The site on the thioredoxin-like protein YdfQ from Fusobacteriaceae poses a mixed chemical problem. Its short helices and loops put greasy side chains beside charged ones and exposed backbone, so a partner has to cover nonpolar surface without stranding polar groups.

Target sequence: MELKEVKKGKFSFVYISRDDCSVCHVLLPKLKKLSERYPKADFIGIDLEVVPQAAGEFSVFSIPALIVYSEGKELYRGARFFNMGELEGKLDRYYSAIFD

The starting binder is a 94-residue miniprotein: GKKKKEELLRRFLEAVQEVNEMLDRYMETGDFSGFDAEGQRRLFRQRSKVNDLASEIEELGDEELQEIVDEEEEKLNQRFRRLYKEKREAKRRQ

Co-folded model of the target and the binder:
Amino acid sequence: MELKEVKKGKFSFVYISRDDCSVCHVLLPKLKKLSERYPKADFIGIDLEVVPQAAGEFSVFSIPALIVYSEGKELYRGARFFNMGELEGKLDRYYSAIFD
Amino acid sequence: GKKKKEELLRRFLEAVQEVNEMLDRYMETGDFSGFDAEGQRRLFRQRSKVNDLASEIEELGDEELQEIVDEEEEKLNQRFRRLYKEKREAKRRQ
């Protein structure tokens, strides 16, 4: 899948990380569990050691990063530190607006 | 202590300087021929060292140090944002 196609889905989580990032490893299962609340969403993980050009494609300069897209539009962007409650509230609104 | 705070800040500023020197190589000339996959990995890995040191400094809870770190990180973020824009513009000119 080409990187730009990741943005085109109806509701996509794009998680940008690196394998040697311990914070990224701790955060990943929490975000995956959160994403299960949104059954029509896709979850795409990108490892910058494997695909370094993703940093430019998604304008990422720190990790871990989470970007949420719907049909090419960026709805959310966060990096390093995440307030899970605040994120969940935003995701609930976005998801309801798209699928309700 | 005081010596630990001074050492962490020194290491942080040195890491920031190294990232800026890497950015200068591309942004001062507009030449992205060396910005291949390995170059991008190297740049982002160096940026990550800055992030790690910033996190260590944040754990100290020192408000004055945190202000310095926040300012330096914002300047780097702006430079990275400009780098990506200029890379895109340089490709369009070819």
């Amino acid at each position: 899948m080409e990187l730009k196609e990741v943005k085109k889905g109806k509701f996509s989580f794009v998680y940008i990380s690196r394998d040697d990032c311990s914070v990224c490893h701790v955060l990943l299962p929490k975000l995956k569990k959160l994403s299960e609340r949104y059954p029509k969403a896709d979850f795409i993980g990108i490892d910058l050691e494997v695909v370094p050009q993703a940093a430019g494609e998604f304008s990422v300069f720190s990790i871990p990063a989470l970007i949420v897209y719907s049909e090419g539009k960026e709805l959310y962007r966060g990096a390093r530190f995440f307030n899970m409650g605040e994120l969940e509230g935003k995701l609930d609104r976005y998801y309801s607006a798209i699928f309700d | 202590g005081k010596k630990k705070k001074e050492e962490l800040l020194r290491r942080f500023l040195e890491a920031v300087q190294e990232v800026n020197e890497m950015l200068d190589r591309y942004m001062e000339t507009g030449d992205f021929s060396g910005f291949d996959a390995e170059g991008q990995r190297r740049l982002f890995r160096q940026r990550s060292k800055v992030n790690d040191l910033a996190s260590e400094i944040e754990e100290l809870g020192d408000e004055e140090l945190q202000e310095i770190v926040d300012e330096e990180e914002e300047k780097l973020n702006q430079r990275f944002r400009r780098l990506y824009k200029e890379k895109r513009e340089a490709k369009r000119r070819q």

All structures and outcomes here are computed, and none is measured. Changes always refer to the binder. The starting design is the initial running best, although it has no reliably modelled position on the target.

## Mutant 1: A37Y and S48N

Binder Ala37 and Ser48, both in helix 2, have no assignable contacts at the start. Against the running best, this mutant loses on predicted affinity. Its placement is just as uncertain, so contacts cannot explain the loss.

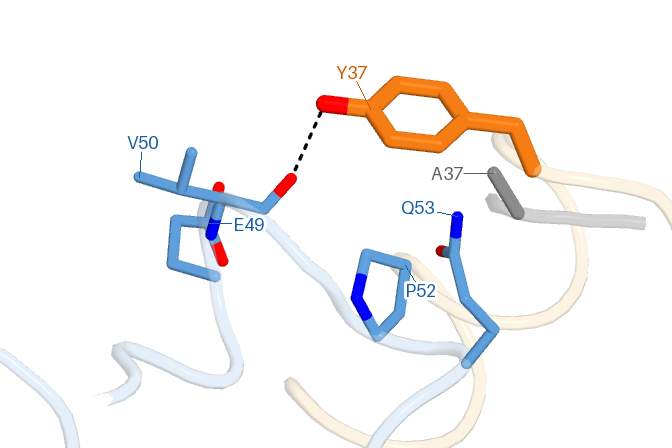
A37Y near target Glu49, Val50, Pro52 and Gln53, with the old side chain in gray, the new one in orange and target residues in blue. These views use one predicted model apiece and draw its polar contacts as dashes; the text goes by what most predictions agree on, which may be fewer bonds.

## Mutant 2: N51D and S55H

Binder Asn51 and Ser55, further along helix 2, likewise have no known partners. In summary, the pair is a large predicted improvement and becomes the running best. The binder now takes a definite position. Asp51 hydrogen-bonds to target Ser62 and the backbone of Ile63, while His55 rests against target Val23. A carboxylate anchored to a loop, with a ring covering nonpolar surface nearby, plausibly fixes the helix in place, though the two effects cannot be separated.

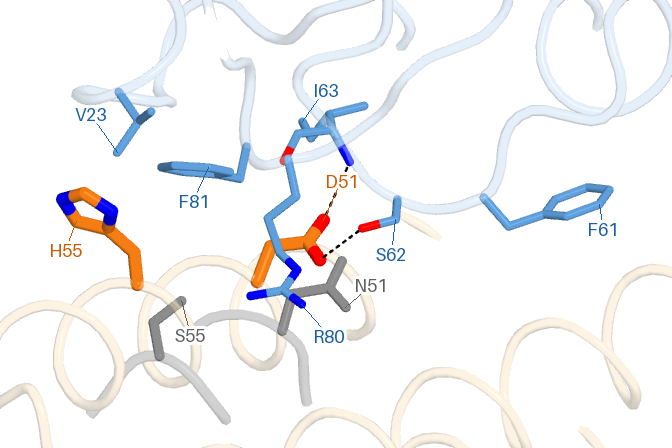
N51D and S55H with target Val23, Ser62, Ile63 and Arg80.

## Mutant 3: F44H and R47M

In helix 2, Phe44 lies against target Ala55 and Phe61. Binder Arg47 leans on target Phe61 and Ser62 and hydrogen-bonds to the Phe61 backbone. What these changes produce is weaker predicted binding. His44 touches target Leu48, Pro52 and Ala55 but leaves Phe61, and Met47, which has no side-chain donor, only grazes the loop. Both loosen the hold on target Phe61, so either could be responsible.

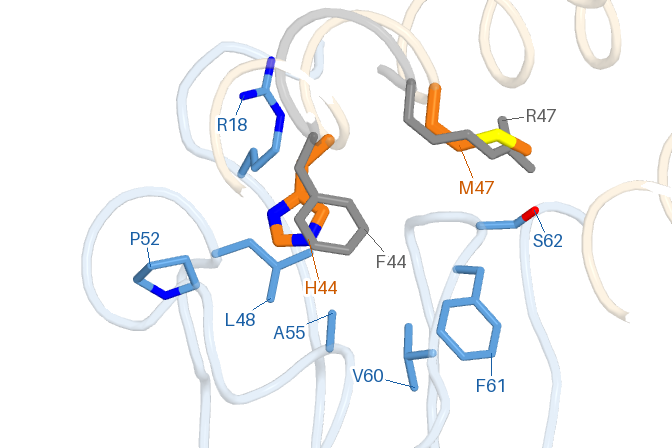
F44H and R47M with target Leu48, Pro52, Ala55, Phe61 and Ser62.

## Mutant 4: Y84W

Binder Tyr84, in helix 3, sits against target Gly56 and Phe61. The Y84W mutant loses heavily to the running best on predicted affinity. Trp84 keeps those partners and adds target Ala55, and binder Phe44 reaches target Leu48, but the salt bridge from binder Glu58 to target Arg80 disappears. The larger ring may nudge the binder out of register despite touching more surface.

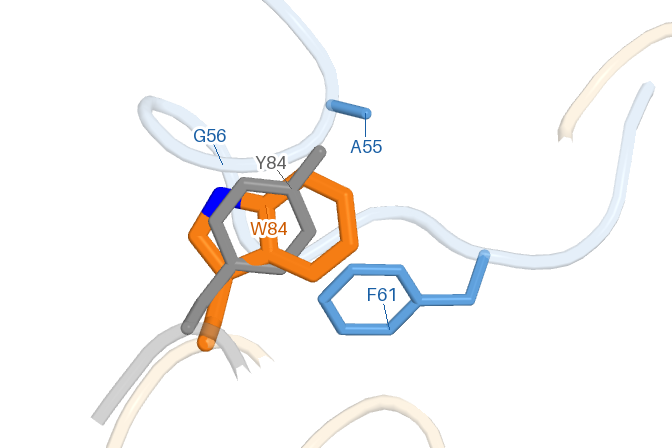
Y84W with target Ala55, Gly56 and Phe61.

## Mutant 5: R47K

Binder Arg47, which lies along target Phe61 and Ser62 and bonds to the Phe61 backbone, now changes alone. The computed verdict is an improvement, and Lys47 is carried forward. It keeps the backbone bond and gains a hydrogen bond to target Ser62, while binder Asp51 gives up its own bond to that serine. A compact amine seems to suit this loop better than a broad guanidinium or methionine's nonpolar tip.

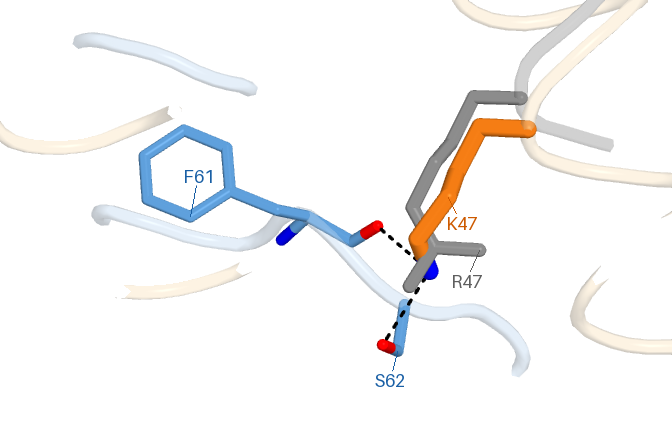
R47K with target Phe61 and Ser62.

## Mutant 6: R45N and E58P

In helix 2, Arg45 forms a salt bridge with target Glu49 while lying against the like-charged Arg18. Binder Glu58 pairs with target Arg80 and touches Phe81. These changes produce much weaker predicted binding. Asn45 scarcely reaches its neighbors and Pro58 has no lasting contact, so both salt bridges go. Binder Asp51 also slips off target Ser62, and Ala54 off target Arg80. Proline may add to the damage by distorting the helix.

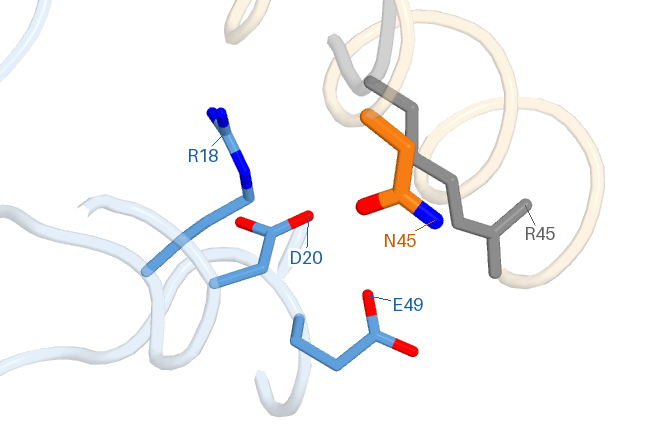
R45N with target Arg18, Asp20 and Glu49.

## Mutant 7: A54L, E58L and Y84A

Binder Ala54, in helix 2, touches target Arg80. Binder Glu58 meets target Arg80 and Phe81, and Tyr84 covers target Gly56 and Phe61. Against the running best, this mutant loses badly on predicted affinity. It can no longer be placed reliably. Removing a charge pair at one end of the interface and an aromatic ring at the other could explain this, but no change is isolated.

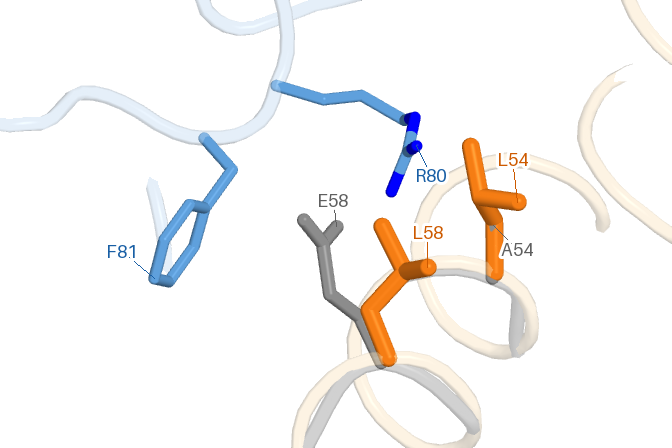
E58L and A54L with target Arg80 and Phe81, the mutant laid onto the earlier design's pose.

## Mutant 8: D51W

Binder Asp51 nestles against target Ser62 and Arg80 and hydrogen-bonds to the Ile63 backbone. Overall, D51W is a large predicted setback. Trp51 spreads over target Phe61, Ser62 and Ile63, bonding to the Phe61 backbone instead, and binder Lys47 loses its bond to Ser62. New hydrogen bonds from binder Arg41 and Asn77 do not compensate. This spot probably needs a small acceptor, with a negative charge that suits the adjacent target Arg80.

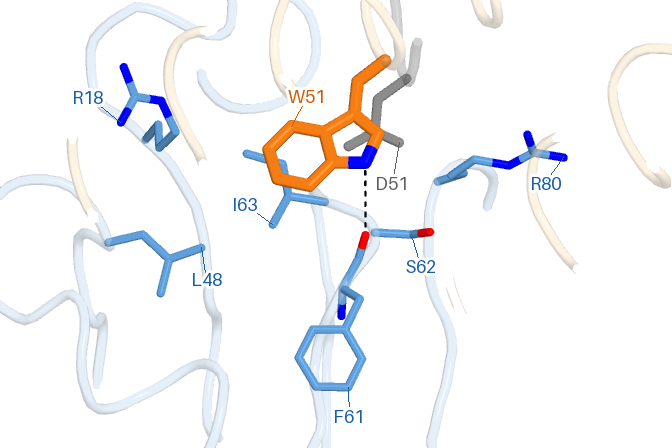
D51W with target Phe61, Ser62, Ile63 and Arg80.

## Mutant 9: R41Q and F44H

Binder Arg41, in helix 2, hydrogen-bonds to the backbone of target Glu49 and lies against Glu49 and Pro52. Binder Phe44 touches target Ala55 and Phe61. The result is weaker binding in the prediction. Gln41 preserves arginine's contacts, though not its charge, while His44 sits by target Pro52 and Ala55 and again misses Phe61. That repeated loss makes the histidine a suspect, without clearing the glutamine.

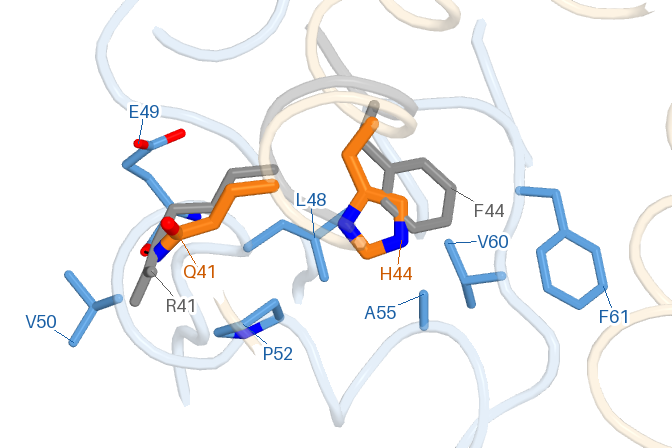
R41Q and F44H with target Glu49, Pro52, Ala55 and Phe61.

## Mutant 10: S48A and N77L

Binder Ser48 only brushes target Arg18 and Ile63, and Asn77, in helix 3, is at the fringe of target Phe61 and Ser62. This mutant beats the running best on predicted affinity, and both changes are kept. Ala48 settles against target Arg18, while Leu77 just skims Phe61. Binder Arg41 adds a bond to the target Val50 backbone, though several contacts with target Arg18 and Arg80 fade. Both new residues favor helices and cost less to bury, which may matter more than their modest contacts.

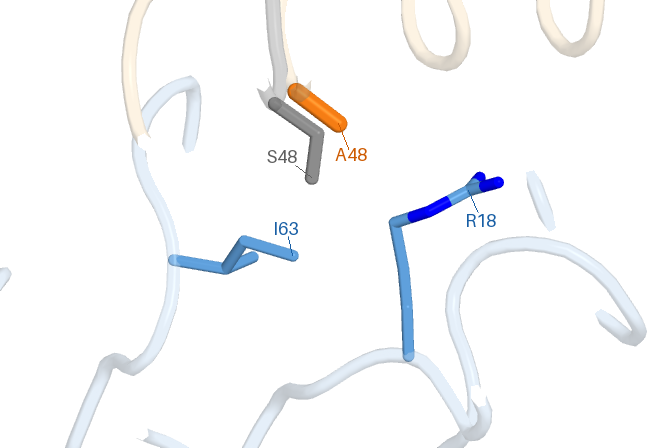
S48A with target Arg18 and Ile63.

## Mutant 11: R41Y and Y84F

Binder Arg41 now bonds to the backbone of target Glu49 and Val50 beside Pro52, and Tyr84 still covers target Gly56 and Phe61. The pair amounts to a severe computed setback. No dependable binding position remains. Tyrosine is unlikely to reproduce arginine's backbone bonds, but the missing hydroxyl at 84 could also contribute.

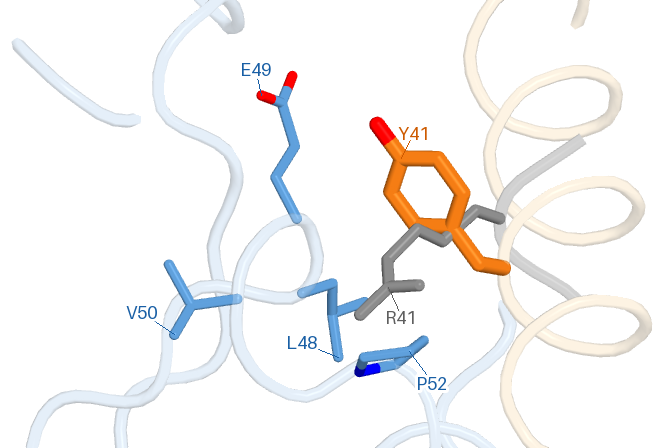
R41Y with target Glu49, Val50 and Pro52.

## Mutant 12: A48S and H55F

Binder Ala48 touches target Arg18, and His55 touches target Val23. What the two changes yield is far weaker predicted binding. Ser48 hydrogen-bonds to Arg18 and Phe55 still meets Val23, while binder Leu77 gains target Phe61 and Phe44 loses target Leu48. These contacts hardly explain so large a drop. Serine was present in earlier running bests, which casts some suspicion on the loss of histidine's polar ring.

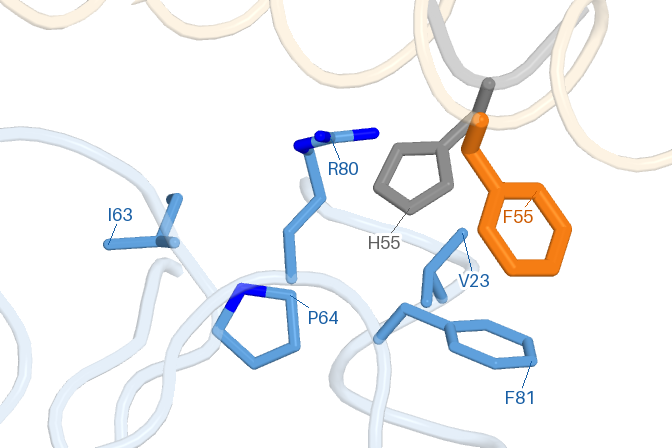
H55F with target Val23, Arg80 and Phe81.

## Mutant 13: A37E, F80M and E86R

Binder Ala37 lightly contacts target Pro52 and Gln53. In helix 3, Phe80 rests on target Phe61, and Glu86 has no steady partner. Compared with the running best, this mutant loses on predicted affinity. Glu37 lies against both its neighbors and hydrogen-bonds to Gln53, Met80 keeps Phe61, and Arg86 stays clear. Binder Leu77 and Arg81 also close on target Phe61. The contacts suggest no loss, but flexible methionine may be a poorer partner for that ring than phenylalanine.

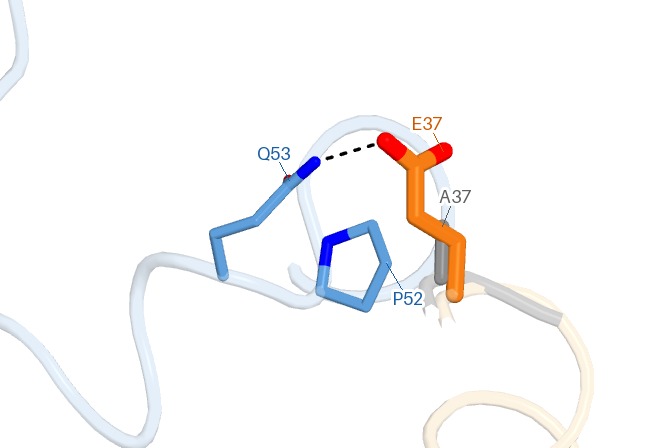
A37E with target Pro52 and Gln53.

## Mutant 14: F44Y and R45G

Binder Phe44 now spans target Leu48, Ala55 and Phe61, and Arg45 pairs with target Glu49 near Arg18. On balance, the model shows a setback. Tyr44 keeps Ala55 and Phe61 but loses Leu48, Gly45 forfeits the salt bridge, and binder Ala48 leaves target Arg18. A hydroxyl may fit this greasy patch poorly, and glycine tends to destabilize helices.

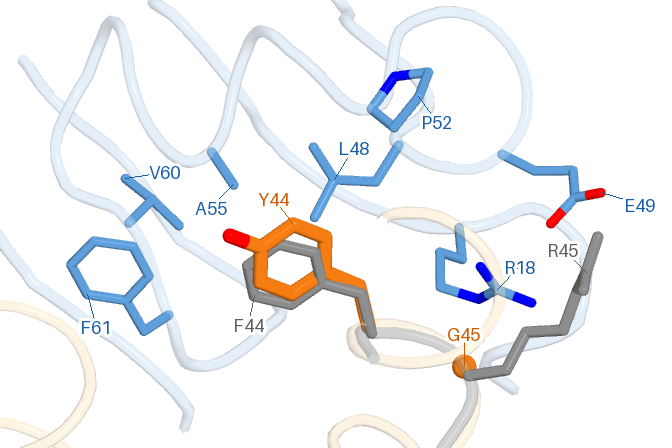
F44Y and R45G with target Arg18, Leu48, Glu49, Ala55 and Phe61.

## Mutant 15: R45N and E73T

Binder Arg45 forms its salt bridge with target Glu49, and Glu73, in helix 3, forms one with target Arg80. Replacing them gives weaker predicted binding. Asn45 hydrogen-bonds to target Arg18, Thr73 loses touch, and the binder shifts. Binder Arg41 abandons the target Glu49 and Val50 backbone for Arg18, while binder Gln40 and Phe44 find target Pro52 and Val60, respectively. The salt bridges probably help hold the alignment, which would outweigh relieving the repulsion from Arg18.

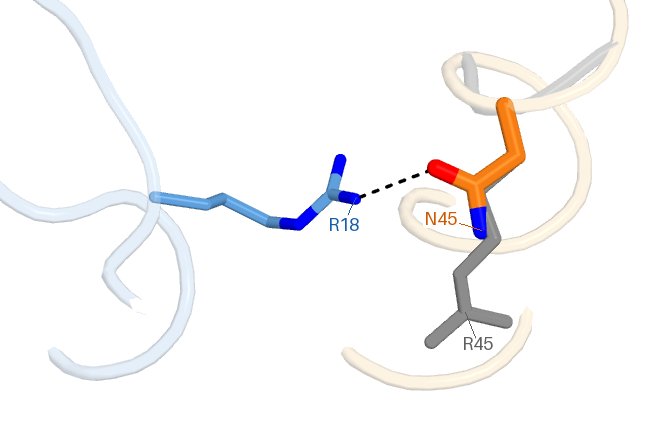
R45N with target Arg18, the old binder laid onto the new pose.

## Mutant 16: A54M, E56K and Q66R

Binder Ala54 now only grazes target Arg80. Binder Glu56 in helix 2 and Gln66 in helix 3 make no lasting target contact. This mutant wins on predicted affinity and replaces the running best. Met54 lies along target Arg80, while Lys56 and Arg66 remain out of contact. Binder His55 gains a bond to the target Arg80 backbone, Glu73 bonds to target Ser62, and Lys47 leans on target Phe61. Methionine covering arginine's hydrocarbon stem is a plausible cause, but the charge changes may act indirectly.

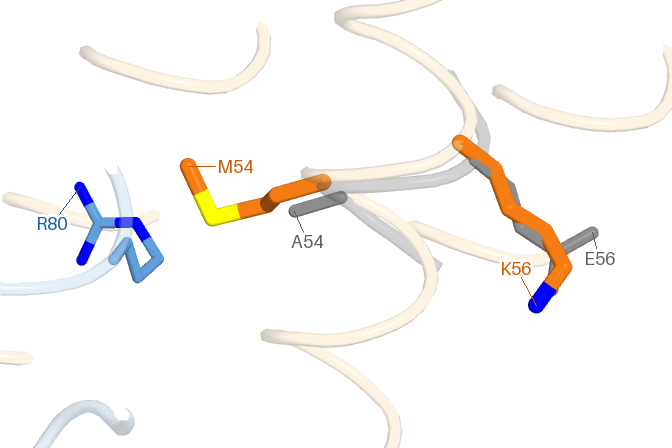
A54M and E56K with target Arg80.

## Mutant 17: A37K

Binder Ala37 sits at the edge of target Pro52 and Gln53. In sum, A37K is predicted to be about neutral, and alanine stays. Lys37 makes fuller contact with both residues, but at this rim the gain may merely offset the cost of restraining a flexible chain.

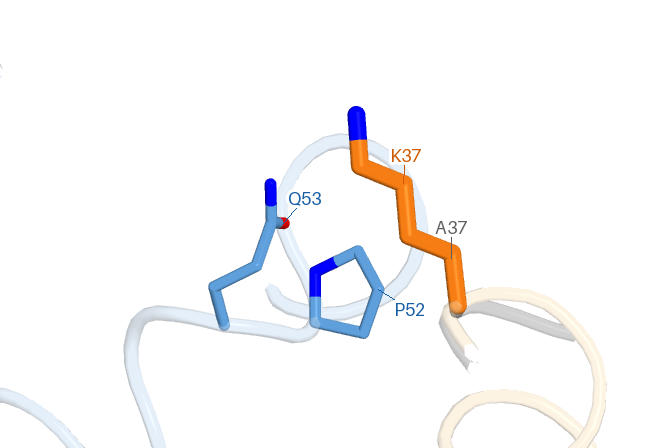
A37K with target Pro52 and Gln53.

## Mutant 18: R41Q, E73I and L77V

Binder Arg41 holds the target Glu49 and Val50 backbone, Glu73 bonds to target Ser62 and Arg80, and Leu77 rests on target Phe61. Together the changes produce far weaker predicted binding. The binder loses any well-defined position. Gln41 allowed one in mutant 9, so the additional loss of Glu73's polar bonds, or two beta-branched residues in helix 3, may tip the balance.

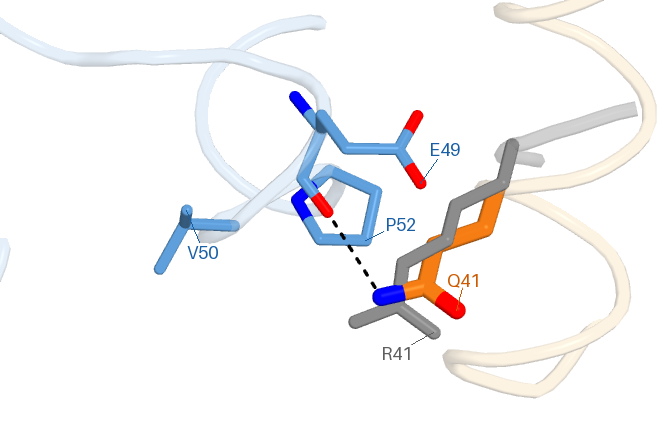
R41Q with target Glu49, Val50 and Pro52.

## What the target wants

The best design overall is mutant 16, which carries R47K, S48A, N51D, A54M, S55H, E56K, Q66R and N77L. Its interface is confidently modelled, and its predicted binding is far better than the starting design's.

Final sequence: GKKKKEELLRRFLEAVQEVNEMLDRYMETGDFSGFDAEGQRRLFRQKAKVDDLMHKIEELGDEELREIVDEEEEKLLQRFRRLYKEKREAKRRQ

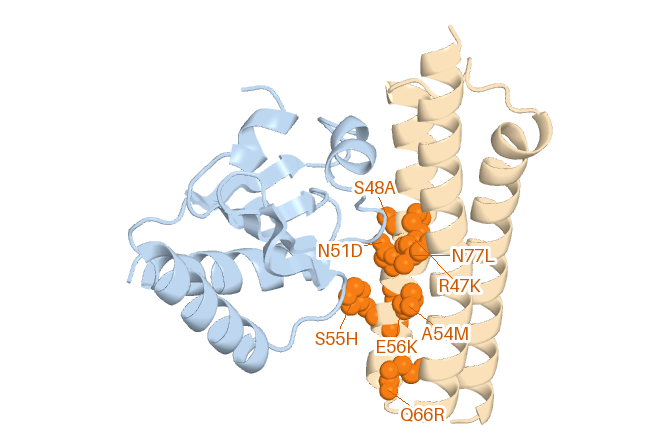
The whole final complex, with the target in pale blue, the binder in pale orange and side chains that differ from the start as orange spheres.

The predictions favor a nonpolar cluster around target Phe61, made of binder Phe44, Leu77, Phe80 and Tyr84. Alongside it, they favor compact polar groups on the target loop from Phe61 to Ile63, with binder Lys47 as a donor and Asp51 as an acceptor.

Around target Arg80, the preferred binder has an acid at 73, methionine along the arginine at 54, and a ring that can hydrogen-bond at 55, where histidine also covers target Val23 and Phe81. Binder Glu58 borders target Phe81, although its earlier salt bridge is absent from the final model. On the other side, binder Arg41 and Arg45 engage the backbone and charge of target Glu49, with a small Ala48 against target Arg18. Many of these preferences rest on combined changes and remain tentative.

The clearest things to avoid are tryptophan at binder positions 51 and 84. Mutants that make 44 more polar, remove the flanking salt bridges or put proline or glycine into helix 2 also fare worse in the predictions, and extra contact at 37 brings no evident benefit.